Our target is the stress-response A/B barrel domain-containing protein.

Here is its sequence: MIRHIVFFTVPEENRDAVRKGLSGLTAIPHALKLEIGENVKKDQWGNSVDFIVYGEFENEAALAAYKADPAYDLSTRTVKPLRETRVAADFNSDTAVKAPIR

And here is our starting nanobody: QVQLVESGGALVQPGGSLRLSCAASGFSFSTASLRWYRQAPGKEREWVAAIYRILDGTTYEDSVKGRFTISRDDARNTVYLQMNSLKPEDTAVYYCAATPAYVRGRGIYSDGKEHWGQGTQVTVSS

Predicted complex (target, then binder):
Amino acid sequence: MIRHIVFFTVPEENRDAVRKGLSGLTAIPHALKLEIGENVKKDQWGNSVDFIVYGEFENEAALAAYKADPAYDLSTRTVKPLRETRVAADFNSDTAVKAPIR
Amino acid sequence: QVQLVESGGALVQPGGSLRLSCAASGFSFSTASLRWYRQAPGKEREWVAAIYRILDGTTYEDSVKGRFTISRDDARNTVYLQMNSLKPEDTAVYYCAATPAYVRGRGIYSDGKEHWGQGTQVTVSS
């Protein structure tokens, strides 16, 4: 399973528009789970991130299909001119070090 | 129970027009994105058109741009595909599909499920 995580920083005046633009990603059917969230900003060490896109995909092919979807392009074109930074990471949960089941 | 029922498929001559309808029930239509797909014999299913709710807009596959128009009527829980200037290459089974989204406070999520109709046959032939 691929965990897809994208962080955004956004000028205050653009936050509502970016929230709407990112929320359009929920139109894309290839994820097992897709969440568009706002950082609660409670961490002591750093709190610059405004929005998080979190997705779970069965495999890399599903992630590629998600990124190739027309709604992905529509969302990206809406968000890119309005955001400051975008930092993305993808990892395979099958090879991740995990805590034991409690 | 989720249901999507397509109708309006027919045999038409090249250059003709046809309007497909898809009636939906059993899910939140008002936050759903709606799509039309088609599958020609011996080919893989391909995306044709989409209409979105949350980030408003429509998108079309290149070969149908300017000829097909997707629309939705939220009061009737129905999505439409108006097909003009039909060509033999448009011959396929047409499927309606829906992807619901869920709002919780300022967040939004999707379980990635796409719900499908059973399809309606469109044949473009002289």

Every structure and binding effect that follows is computed, and would need an experiment to confirm it.

## Trial 1: R106D/Y109K

R106D/Y109K is predicted to impair binding. In the binder's CDR3, Arg106 forms a salt bridge with target Glu38, while Tyr109 rests against target Glu35. With both replaced, the nanobody has no reliable placement. Aspartate may repel Glu38, but we cannot separate the two mutations, and we keep neither.

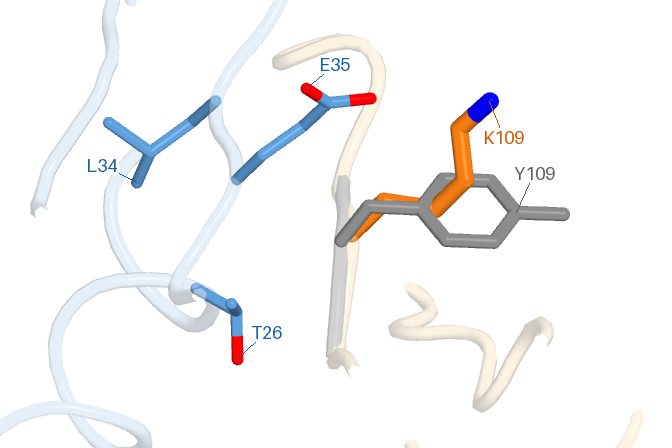
Y109K beside target Thr26, Leu34 and Glu35, with the old side chain gray, the new one orange and target residues blue. Dashes in these pictures mark polar contacts in a single prediction; only those that persist from model to model count as bonds in the text.

## Trial 2: Y52R

The Y52R variant is one to drop: it is expected to bind far worse. Tyr52, in CDR2, lies against target Ala27, Ala71 and Leu74, and with arginine no convincing complex forms. Notice that all three partners are nonpolar, so they probably offer a charged group little compensation for leaving water.

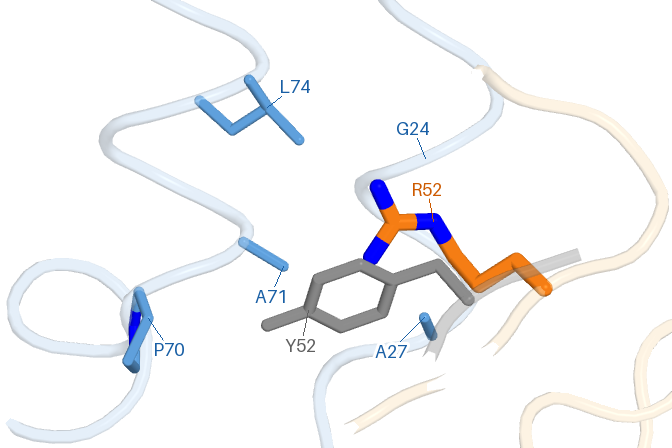
Y52R among target Ala27, Pro70, Ala71 and Leu74.

## Trial 3: Y109S

Y109S, by prediction, makes the nanobody a more potent binder. Both the old and new side chains at this CDR3 position touch target Glu35, so the contacts alone don't explain the gain. Perhaps a small polar residue sits more easily beside that acidic strand position. Ser109 joins the parent sequence, the best design so far.

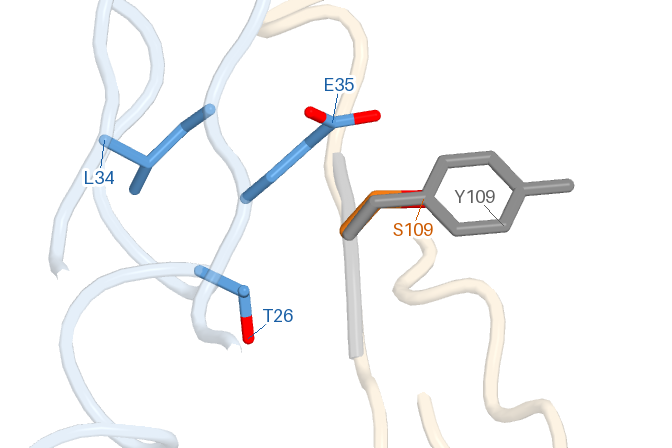
Y109S next to target Thr26, Leu34 and Glu35.

## Trial 4: S33A/S109Y

With S33A/S109Y, computed binding stays about the same. Binder position 33, in CDR1, still meets target Ala27, and position 109 still meets target Glu35. Since tyrosine reverses our earlier gain, alanine may be compensating, but we have not seen it alone. The parent sequence stands.

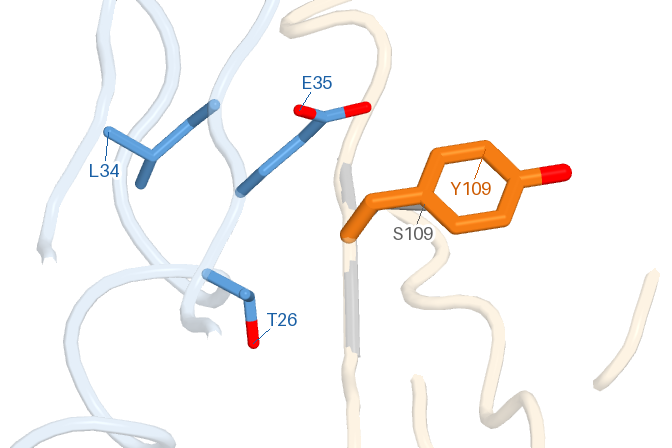
S109Y with target Thr26, Leu34 and Glu35.

## Trial 5: R106E/S110L

We can sum up R106E/S110L as a large predicted setback. In the parent sequence, Arg106 pairs with target Asp16 and Glu38. Binder Ser110 hydrogen-bonds to the backbone of target Thr26, and bonds backbone to backbone with target Leu34. The variant cannot be placed with confidence. Glutamate faces acidic neighbors and leucine lacks serine's hydroxyl, so either could be responsible.

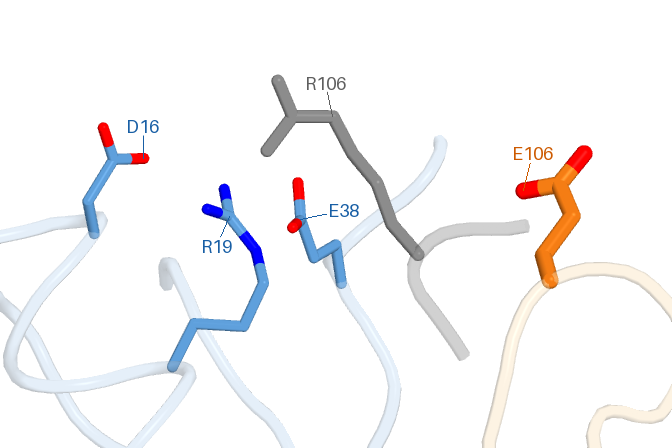
R106E, laid onto the earlier design's pose, near target Asp16, Arg19 and Glu38.

## Trial 6: Y52E/S109Y

For Y52E/S109Y, the prediction is severe impairment. The binder gives up the ring that covers target Ala27, Ala71 and Leu74, and finds no dependable position. Our starting design accommodates Tyr109, so suspicion falls mainly on glutamate, another charge against that nonpolar patch.

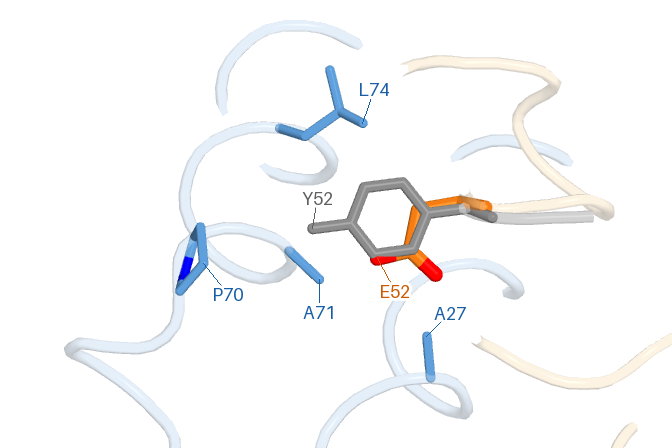
Y52E facing target Ala27, Pro70, Ala71 and Leu74.

## Trial 7: R35K

The R35K variant we discard, as its modelled binding is far worse. Arg35, in CDR1, does two jobs: it forms a salt bridge with target Asp69 and a hydrogen bond to the backbone of target Ala27. Lysine keeps the charge, yet the complex becomes uncertain. Arginine's longer reach and forked tip may be needed to serve both partners.

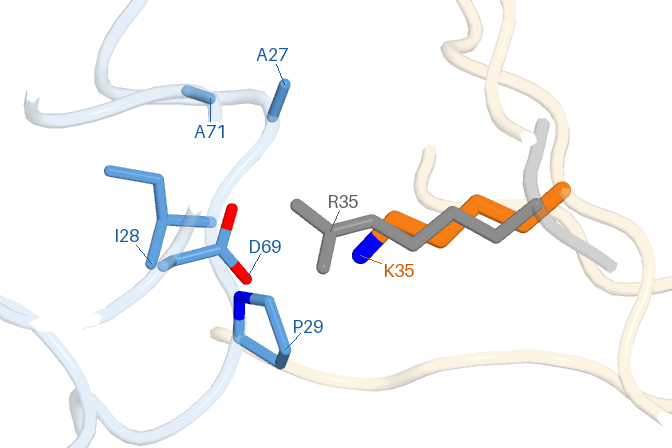
R35K near target Ala27, Pro29 and Asp69.

## Trial 8: S109I

S109I is expected to leave the binder less potent than the parent sequence. Isoleucine still touches target Glu35, but next door, binder Ile108 loses its packing against target Ile36. A branched side chain may disturb how this stretch of CDR3 lies along the strand. We stay with serine.

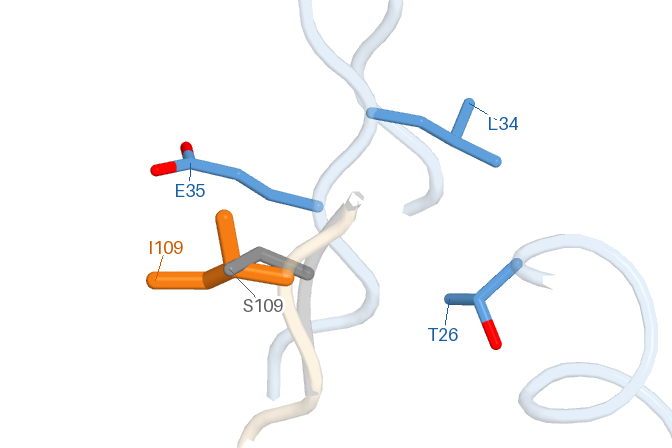
S109I alongside target Thr26, Leu34 and Glu35.

## Trial 9: R35Y

With R35Y, predicted binding deteriorates sharply. Tyrosine can donate a hydrogen bond, but it cannot replace the binder's salt bridge to target Asp69, and its rigid ring may fit poorly here. No trustworthy arrangement of the two proteins emerges.

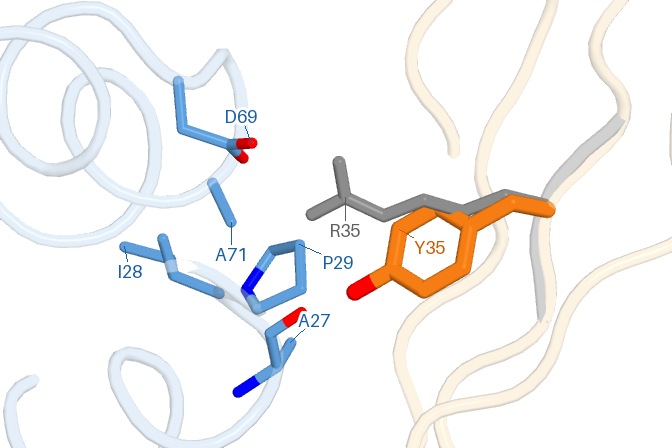
R35Y, superimposed on the earlier design's pose, with target Ala27, Pro29 and Asp69.

## Trial 10: R104T/G107T

R104T/G107T amounts to a computed improvement. In CDR3, position 104 has no lasting target contact before or after. Binder Gly107 only grazes target Ile36, while threonine also brushes target Glu35 and Gly37. Meanwhile, binder Leu55 and Ile108 lose packing against target Lys20 and Ile36, respectively.

These contacts hardly explain a gain. Replacing flexible glycine may steady the loop, though neither mutation is tested alone. Both enter the parent sequence.

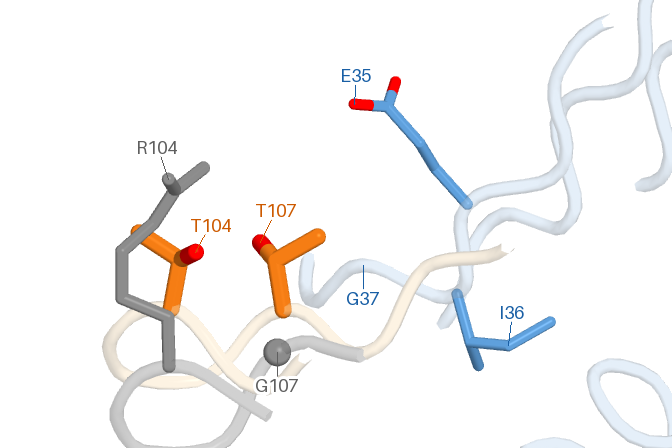
R104T/G107T with target Glu35, Ile36 and Gly37.

## Trial 11: R35L

R35L brings a major predicted impairment. Binder Arg35 now leans on target Pro29 as well as bonding to Ala27 and Asp69. Leucine could offer nonpolar contact, but its side chain makes neither polar bond, which may be why the nanobody has no clear placement.

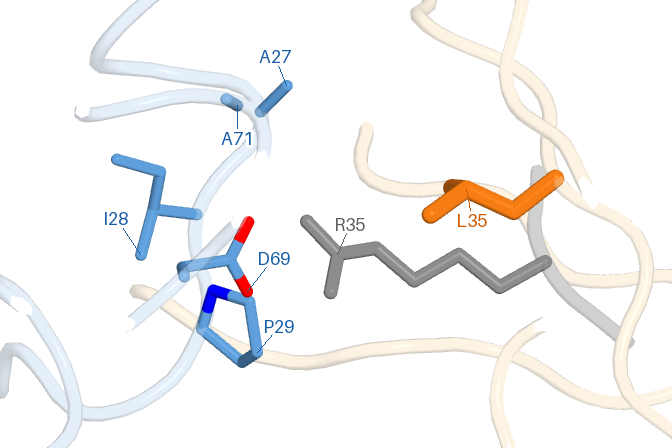
R35L beside target Ala27, Pro29 and Asp69.

## Trial 12: R106S

The R106S variant shows no real gain or loss in modelled binding. The binder loses its salt bridge to target Glu38, and serine merely skims target Ile36. Why so little cost? Arginine also sits near target Arg19, so repulsion may offset the attraction. The parent sequence keeps Arg106.

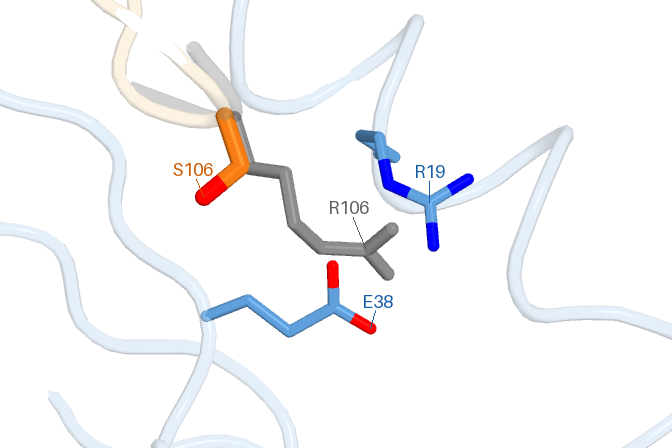
R106S near target Arg19 and Glu38.

## Trial 13: Y52E

Y52E is predicted to render the binder far less potent. This time glutamate comes alone, and it is enough to leave the complex unresolved. As with arginine, the likely problem is trading an aromatic ring for a charge against target Ala27, Ala71 and Leu74.

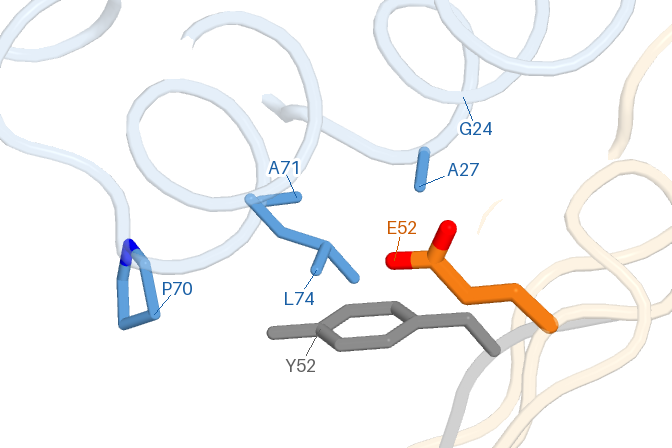
Y52E among target Gly24, Ala27, Ala71 and Leu74.

## Trial 14: Y52F/S110R

With Y52F/S110R, expected binding deteriorates. Binder Phe52 keeps tyrosine's partners and adds target Pro70. Binder Arg110 loses serine's hydrogen bond to target Thr26, but reaches the target backbone at Ile28, Pro29 and Ala31. Binder Gly112 also gains a backbone bond with target Leu32.

So added contacts need not mean a better design. Confining a long, charged side chain may be costly, or tyrosine's hydroxyl may matter. We carry neither mutation forward.

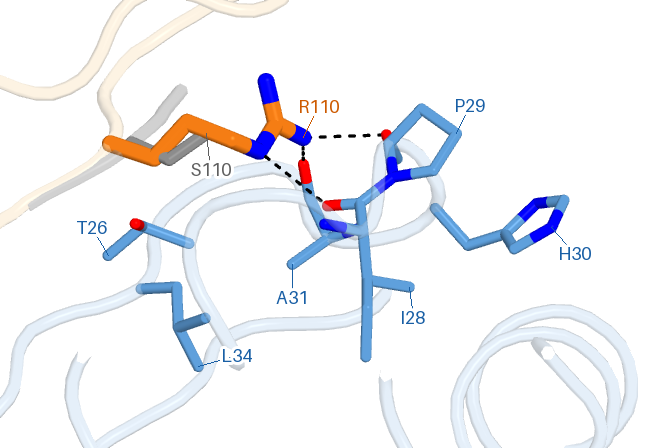
S110R with target Thr26, Ile28, Pro29, Ala31 and Leu34.

## Trial 15: Y52N/L55I

In short, Y52N/L55I is a large computed setback. Binder Asn52 scarcely reaches target Ala27. Binder Ile55 keeps target Gly24 and picks up Lys20, but loses leucine's contacts with Gly21, Leu74, Ser75 and Thr78. Binder Thr59 and Ile108 also let go of target Pro70 and Ser23, respectively. CDR2 seems to lose its fit against the helices, though we cannot divide the blame.

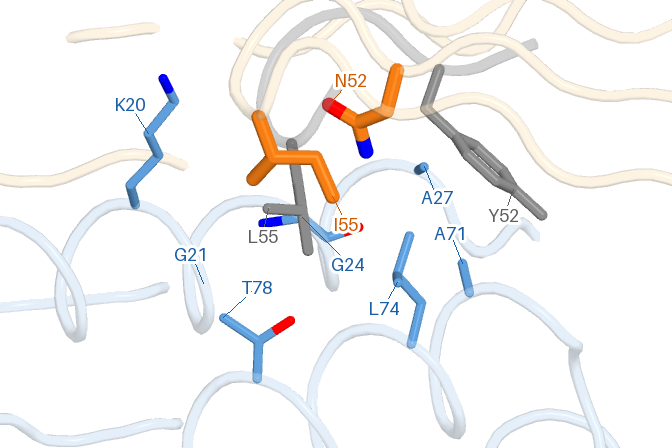
Y52N/L55I facing target Lys20, Gly24, Ala27 and Leu74.

## Trial 16: G57A/E114Q

G57A/E114Q gives a predicted improvement. In CDR2, Ala57 lightly touches target Leu74, where glycine had no steady contact. Binder Ile54 gains target Gly24, while binder Leu55 loses target Ser75. In CDR3, Gln114 rests on target Pro29 just as glutamate did. A firmer CDR2 or a neutral neighbor for proline might help; we cannot tell which, and we keep both mutations.

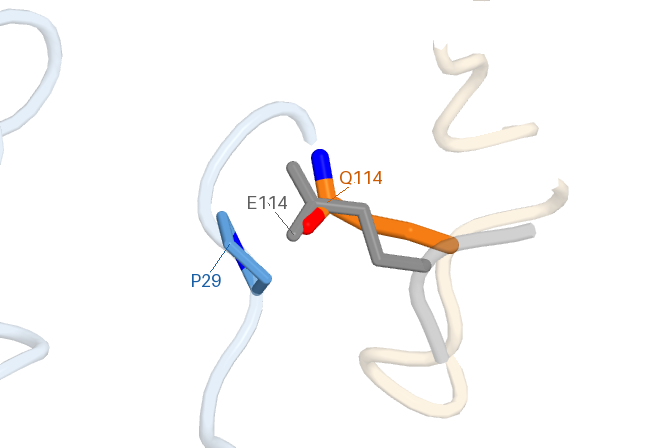
E114Q next to target Pro29.

## What this target wants

Our best design carries G57A/R104T/G107T/Y109S/E114Q. It is predicted to bind far better than the start, with moderate confidence in the modelled interface.

Here is its sequence: QVQLVESGGALVQPGGSLRLSCAASGFSFSTASLRWYRQAPGKEREWVAAIYRILDATTYEDSVKGRFTISRDDARNTVYLQMNSLKPEDTAVYYCAATPAYVTGRTISSDGKQHWGQGTQVTVSS

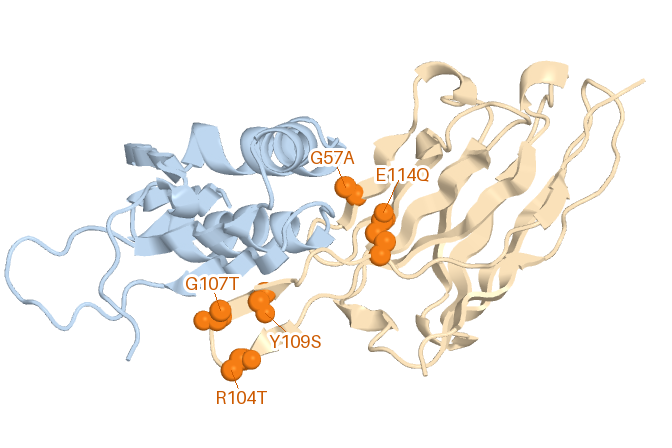
The whole final complex, with the target pale blue, the binder pale orange and side chains that differ from the start as orange spheres.

So what do the predictions favor? First, arginine at binder position 35, bridging target Asp69 and the Ala27 backbone. Tyrosine, leucine and even lysine fare far worse. Second, an aromatic ring at binder position 52, preferably tyrosine, over target Ala27, Ala71 and Leu74, where either charge should be avoided. Around it, binder Trp47, Ile54, Leu55 and Thr59 cover the target's helices.

In CDR3, Ile108 and Ser110 pair their backbones with target Ile36 and Leu34. Here the predictions favor small polar serine at binder position 109, and support leaving Ser110 alone, although its bulkier replacements come only alongside other mutations. Binder position 106 accepts arginine or serine, while both double mutants with an acid there fare poorly.

Finally, at the binder's margins, they favor Thr104 with Thr107, and Ala57 with Gln114. Each pair replaces a glycine and removes a charge, while leaving the central contacts in place.